Engineer: The target is pathogenesis-related protein 2 from Petroselinum crispum: MGAVTTDVEVASSVPAQTIYKGFLLDMDNIIPKVLPQAIKSIEIISGDGGAGTIKKVTLGEVSQFTVVKQRIDEIDAEALKYSYSIIEGDLLLGIIESITSKFTVVPTDGGCIVKNTTIYTPIGDAVIPEENVKEATEQSGMVFKAIEAYLLANPGAY

The starting binder is a nanobody: EVKLVESGGGLVQPGGSLRLSCAASGFTFFFRTLGWYRQTPGKQRDLVADINAFGTTNYGDSVKGRFTISRDNTKNTVYLQMNSLKPEDTAVYYCAAWFSLSKDDIYWGQGTQVTVSS

Predicted starting complex, target first:
Amino acid sequence: MGAVTTDVEVASSVPAQTIYKGFLLDMDNIIPKVLPQAIKSIEIISGDGGAGTIKKVTLGEVSQFTVVKQRIDEIDAEALKYSYSIIEGDLLLGIIESITSKFTVVPTDGGCIVKNTTIYTPIGDAVIPEENVKEATEQSGMVFKAIEAYLLANPGAY
Amino acid sequence: EVKLVESGGGLVQPGGSLRLSCAASGFTFFFRTLGWYRQTPGKQRDLVADINAFGTTNYGDSVKGRFTISRDNTKNTVYLQMNSLKPEDTAVYYCAAWFSLSKDDIYWGQGTQVTVSS
């Protein structure tokens, strides 16, 4: 089967702007701060932080993987959209060309809905195992829940 | 290739203590919730305790205050310290692991017998 796409929506009581600024715009700082055992550091290696920026993501001690390169694909602060792609690293398993994550944060009366579409593009005709996609989706959800808990405990941080 | 291997069960007198261990392999341990269930013949498996990726615990009412669940992410191991054991704690104890945000896939160990008897 070719490209694999997942769609996830998570409701949160954190305001949309706070999720967007903290979890998405400031991920380089907040994620290693909250979850260093999963993600040790995120460092810009090319670009100014806007679209086209390349980052080196060093994974933490509990990860099966070591390092990946991430490219920022889109930032649209008015639409609360943010997307990036994993374009290099052992997380791609030698069978995945790229993993693209697209976020939209939708304000609600009680907080927001965070929408995520993730697209796994295989190299050629490679088959991406369903169990790997499911595990990655669960891990991403746990990262979000940890950041959400931090933001709820620190309402002035963003 | 997923494996959950329990150890530490056995025969103990009422009021005694046992420590169960569950060694896990074949999956990313950190992001999963680990738990202990127990089962007596003819009954459903009952939750004894679970612990999520961040150390948050949940206990069944009948074991609160007597049992303590813990995890060691560097050893991929979850523990159940059982104190003040009672005859009604007699059961087969199963280690279980599942995704922290859902129980769509529960992995089960083979179980270890705990018998509390004079």

Where is the site?

Analyst: It combines a helical stretch of the target, E131 to A146, with loop residues L35, Q37, A38, V62 and Q64. Numbering runs sequentially along each chain, not by an antibody scheme. All structures and binding effects here are computed, not measured.

Engineer: Round 1 is S100->M in the binder's CDR3. The starting design has no reliable pose, so serine's contacts are unknown. Does the variant bind more or less avidly?

Analyst: Less avidly, the prediction suggests. Its pose is also uncertain, leaving no contacts to explain why. The start remains the parent, the best design so far.

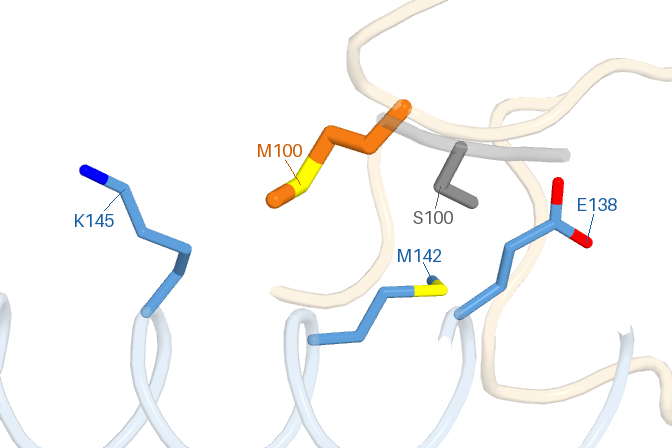
S100->M near target E138, M142 and K145, with the old side chain gray, the new one orange and target residues blue. Each close-up shows one of several predicted models, with close polar atoms joined by dashes; a bond that most other predictions lack is treated as absent in the text.

Engineer: Consider S100->N at the same unplaced serine. Does it raise, lower or preserve binding?

Analyst: It lowers predicted binding, again without a dependable pose.

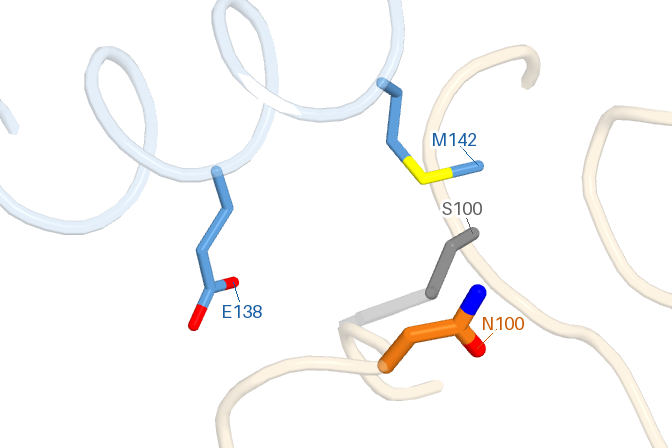
S100->N with target E138 and M142.

Engineer: Characterise F99->E, next door in CDR3, where the old contacts are equally unknown.

Analyst: Unfavourable: modelled binding suffers. The placement stays too uncertain to suggest a cause.

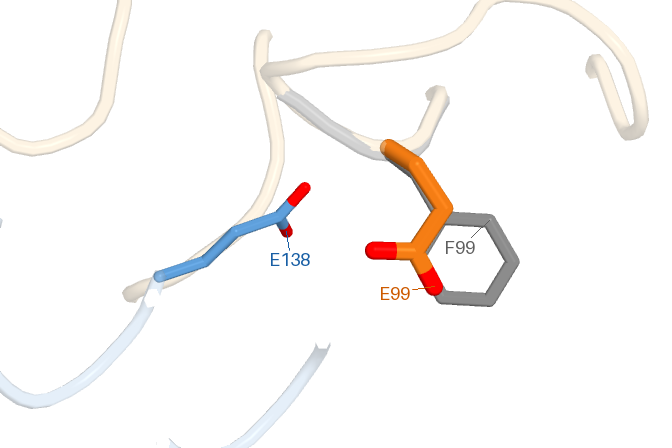
F99->E with target E138, the old binder overlaid on the new pose.

Engineer: Back at the serine, how does S100->E fare against the parent?

Analyst: It is predicted to fare far better, and becomes the parent. A credible pose appears, with E100 lying against target M142 and its backbone hydrogen-bonding to target E138. Neither contact requires an acid, so they don't explain why glutamate outdoes methionine and asparagine.

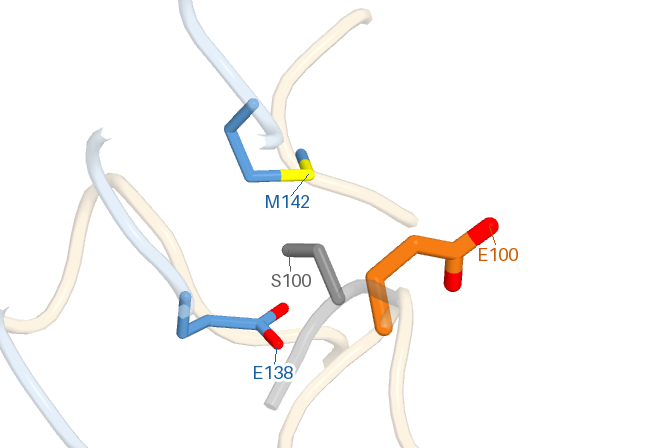
S100->E with target E138 and M142.

Engineer: T28 in CDR1 only grazes target V62, E135 and Q139. Is T28->R a downgrade?

Analyst: Yes, a predicted downgrade. R28 forms a salt bridge with target E135, but the pose moves. Binder F30 leaves target L35 and Q37, binder F31 leaves target M142, and both meet target Q64. The bridge probably doesn't repay the lost hydrophobic packing.

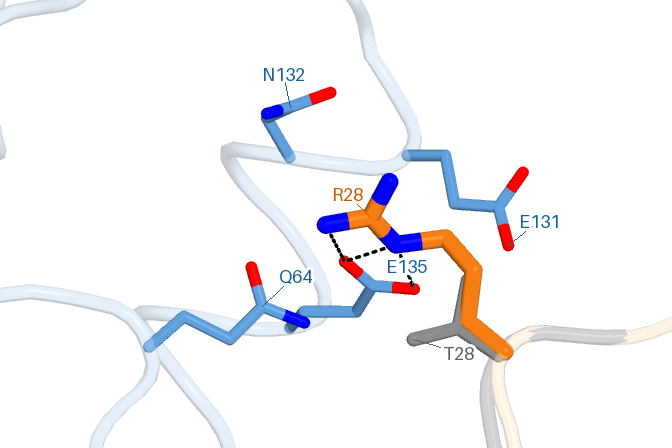
T28->R with target Q64, E131, N132 and E135, the old binder overlaid on the new pose.

Engineer: Binder F99 rests against target K134, E135 and E138. After F99->R, is binding more or less avid?

Analyst: Slightly more avid in the model, and the change is kept. R99 still lies against K134 and E138 and forms salt bridges with target E131 and E135. Binder S102 gains a backbone hydrogen bond to E138, and binder D105 a salt bridge with K134. A positive charge likely suits this acidic patch, consistent with glutamate's poorer showing here.

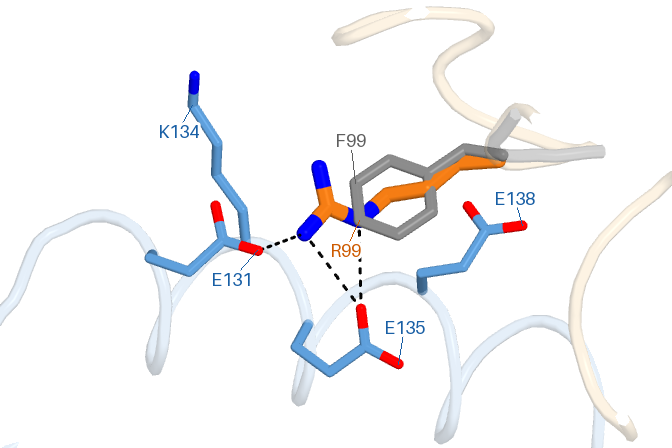
F99->R with target E131, K134, E135 and E138.

Engineer: Consider F31->H in CDR1, where phenylalanine contacts target Q139, M142 and V143. What happens to binding?

Analyst: It drops sharply in the prediction. H31 hydrogen-bonds to target E135 and Q139 and still touches M142, but loses V143, while binder E100 and L101 come off M142. Polar bonds seem a poor trade for hydrophobic contact here.

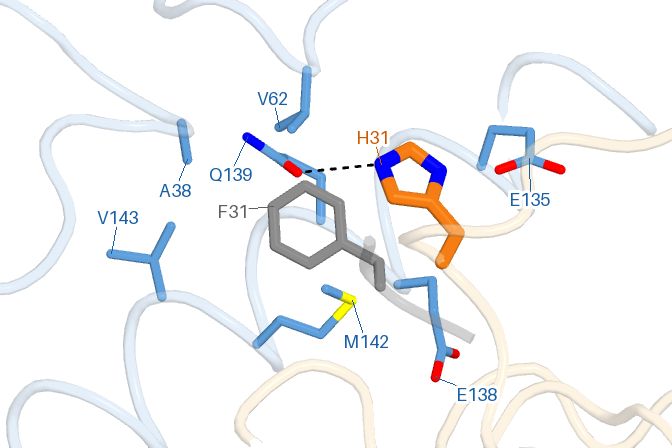
F31->H with target E135, Q139, M142 and V143.

Engineer: Characterise R32->Y, replacing a CDR1 arginine that forms a salt bridge with target E135.

Analyst: Neutral: computed binding is about the same, and the parent keeps R32. Tyrosine leans on E135 and hydrogen-bonds to it, while binder T28 bonds to target Q139 and binder L101 reaches target K145. Together these may offset the missing bridge.

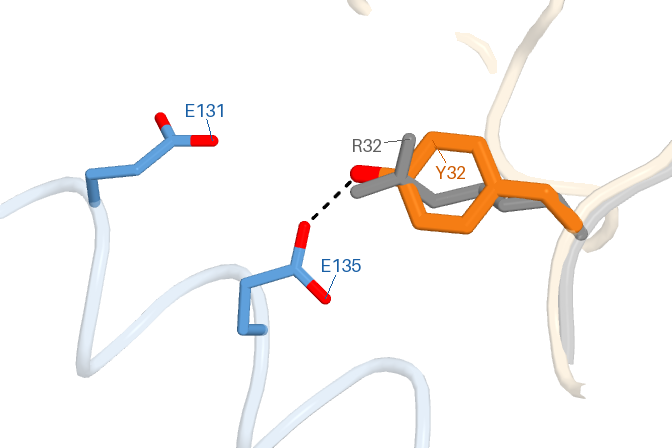
R32->Y with target E131 and E135.

Engineer: F30 in CDR1 sits against target L35, Q37 and V62. How does F30->I fare?

Analyst: Worse, by prediction. I30 retains Q37 and V62 but not L35, which binder F31 picks up. Binder E100 also loses target M142, and binder D105 its salt bridge. The larger ring may span these loops better.

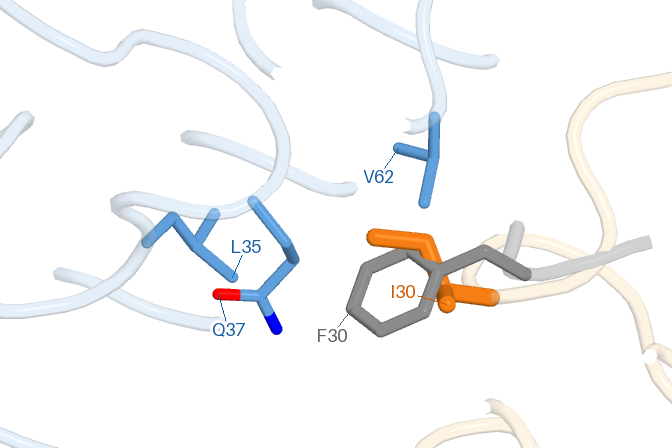
F30->I with target L35, Q37 and V62.

Engineer: Is T28->K a downgrade, given threonine's faint contact with target V62, E135 and Q139?

Analyst: Yes, weaker binding is expected. K28 reaches E135 and hydrogen-bonds to target Q64, but binder F30 loses target L35, as it does with R28. Long, positive side chains here seem to disturb the neighbouring packing.

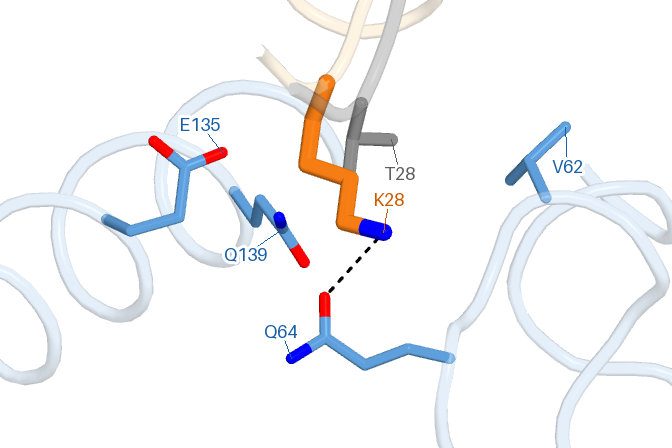
T28->K with target V62, Q64, E135 and Q139.

Engineer: F31->W replaces the ring touching target Q139, M142 and V143. More or less avid?

Analyst: More avid, the model indicates, and this becomes the parent. W31 keeps those partners and adds target L35, A38 and V62, so the larger ring probably helps by joining the helix to the loops. Binder F54 takes over from F30 in touching L35, and binder T28 hydrogen-bonds to target E135.

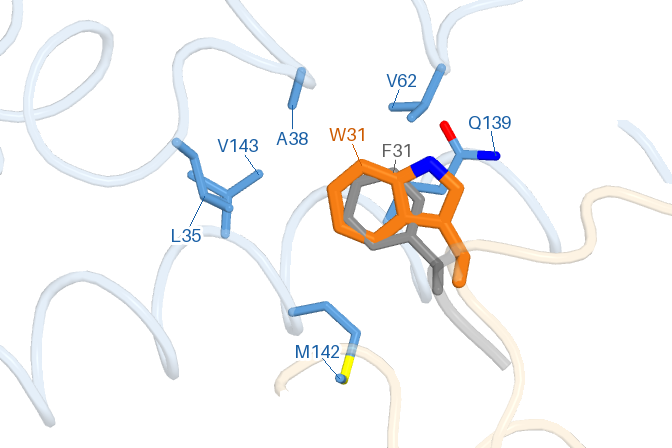
F31->W with target L35, A38, V62, Q139, M142 and V143.

Engineer: Consider F54->Y in CDR2, where phenylalanine meets target L35, M142 and A146. Is binding raised, lowered or preserved?

Analyst: Preserved, as modelled, so F54 stays. Tyrosine keeps the same partners and adds a hydrogen bond to the M142 backbone, with no evident benefit.

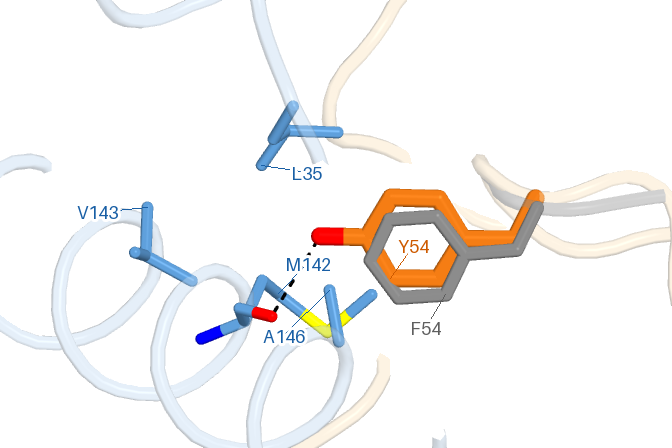
F54->Y with target L35, M142, V143 and A146.

Engineer: Characterise W31->Y, at the tryptophan spanning the target's loops and helix.

Analyst: Unfavourable: predicted binding suffers. Y31 holds only target Q139 and M142, and binder F54 loses target L35. The smaller, more polar ring apparently cannot cover the same hydrophobic surface.

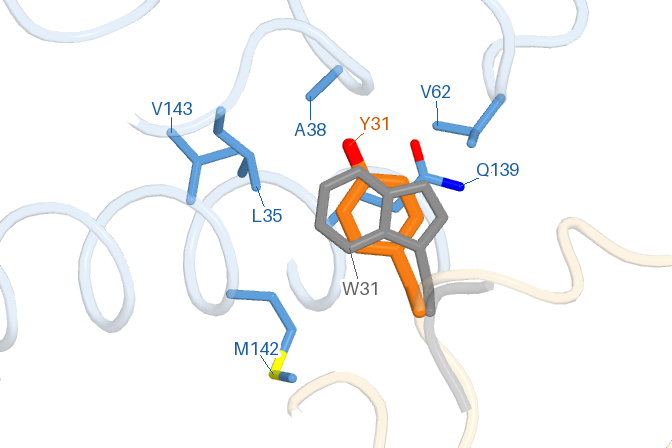
W31->Y with target L35, A38, V62, Q139, M142 and V143.

Engineer: How does F54->L fare, removing the ring that meets target L35, M142 and A146?

Analyst: About equally in the prediction, and the parent stands. Leucine keeps M142 and A146 and swaps L35 for target K145, suggesting that a ring is optional here.

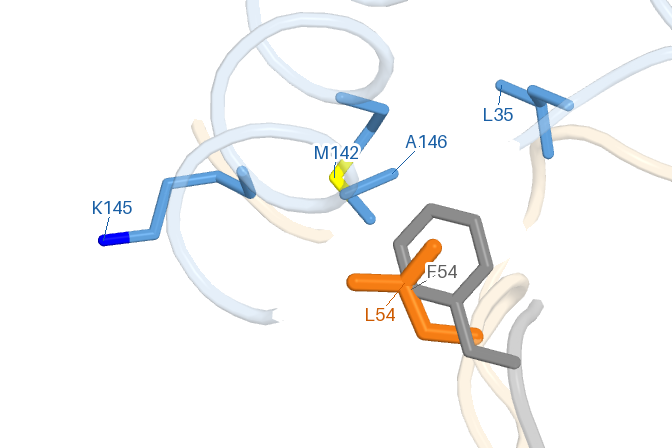
F54->L with target L35, M142, K145 and A146.

Engineer: Binder W31 touches target L35, A38, V62, Q139, M142 and V143. Is W31->D a downgrade?

Analyst: Yes, a large predicted one. D31 contacts only target E138 and Q139, the binder shifts, and its F30 leaves target Q37 and V62. A small acid is probably ill suited to a hydrophobic patch bordered by glutamates.

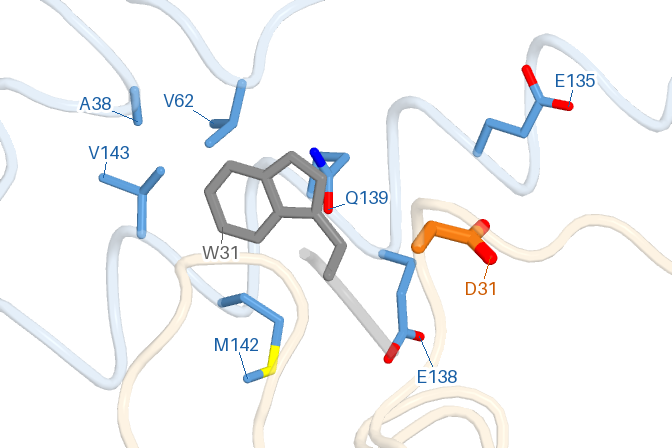
W31->D with target V62, E138, Q139, M142 and V143.

Engineer: L101 in CDR3 nestles against target E138, G141 and M142, with a backbone hydrogen bond to E138. After L101->K, is binding more or less avid?

Analyst: Far less avid, by prediction, and no trustworthy pose remains. With no new contacts to inspect, one can only infer that a charge is costly where leucine sits.

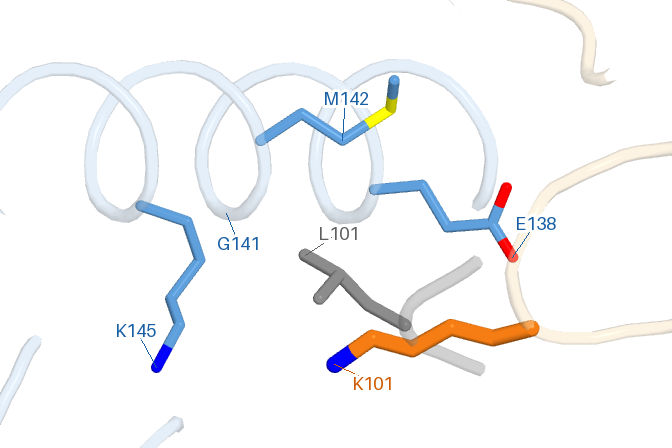
L101->K with target E138, G141, M142 and K145.

Engineer: Consider W31->S, again replacing the ring between the target's helix and loops. What does it do to binding?

Analyst: It greatly lowers computed binding. S31 hydrogen-bonds to target E135 and touches Q139, but the pose moves and binder F30 loses target Q37 and V62. Serine likely lacks the bulk to anchor CDR1.

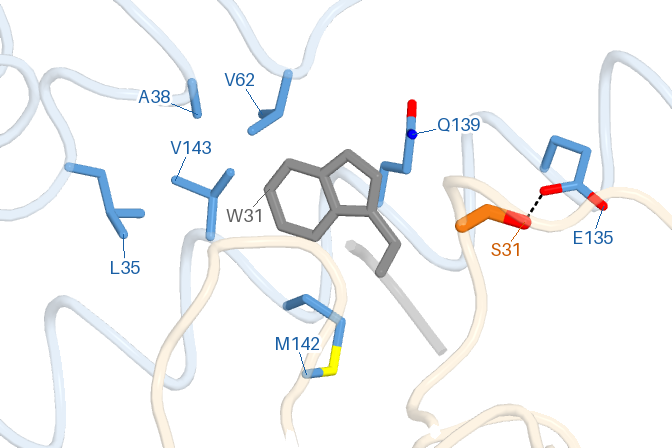
W31->S with target L35, V62, E135, Q139 and M142.

Engineer: Which design is best overall?

Analyst: The one carrying S100->E, F99->R and F31->W: EVKLVESGGGLVQPGGSLRLSCAASGFTFFWRTLGWYRQTPGKQRDLVADINAFGTTNYGDSVKGRFTISRDNTKNTVYLQMNSLKPEDTAVYYCAAWRELSKDDIYWGQGTQVTVSS

It is predicted to bind far better than the start, with moderate confidence in its interface.

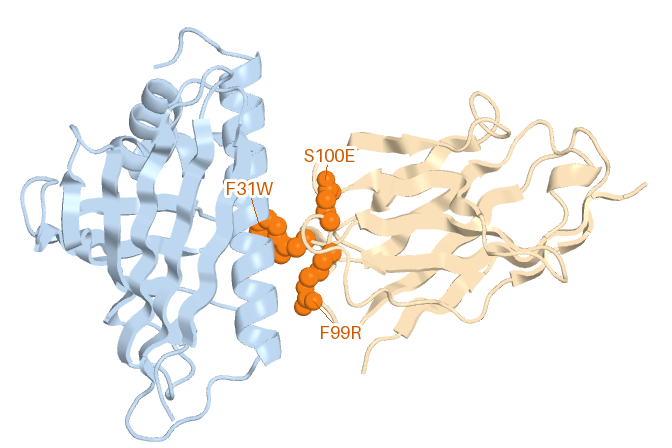
The final complex, with the target pale blue, the binder pale orange and the changed side chains as orange spheres.

Engineer: What does this target want from a binder?

Analyst: The predictions favour a large aromatic at binder position 31, with tryptophan the best tried, linking target L35, A38 and V62 to M142 and V143. Binder F30 supports it on the loops, while position 54 accepts phenylalanine, tyrosine or leucine.

In CDR3 they favour R99 facing target E131 and E135, and E100 and L101 against target M142, with the binder backbone from 100 to 102 hydrogen-bonding to target E138. Arginine or tyrosine at binder position 32 can engage E135.

They argue against small or polar residues at 31, isoleucine at 30, long positive side chains at 28, glutamate at 99, methionine or asparagine at 100, and lysine at 101. An extra hydrogen bond or salt bridge does not appear worth sacrificing the central hydrophobic packing.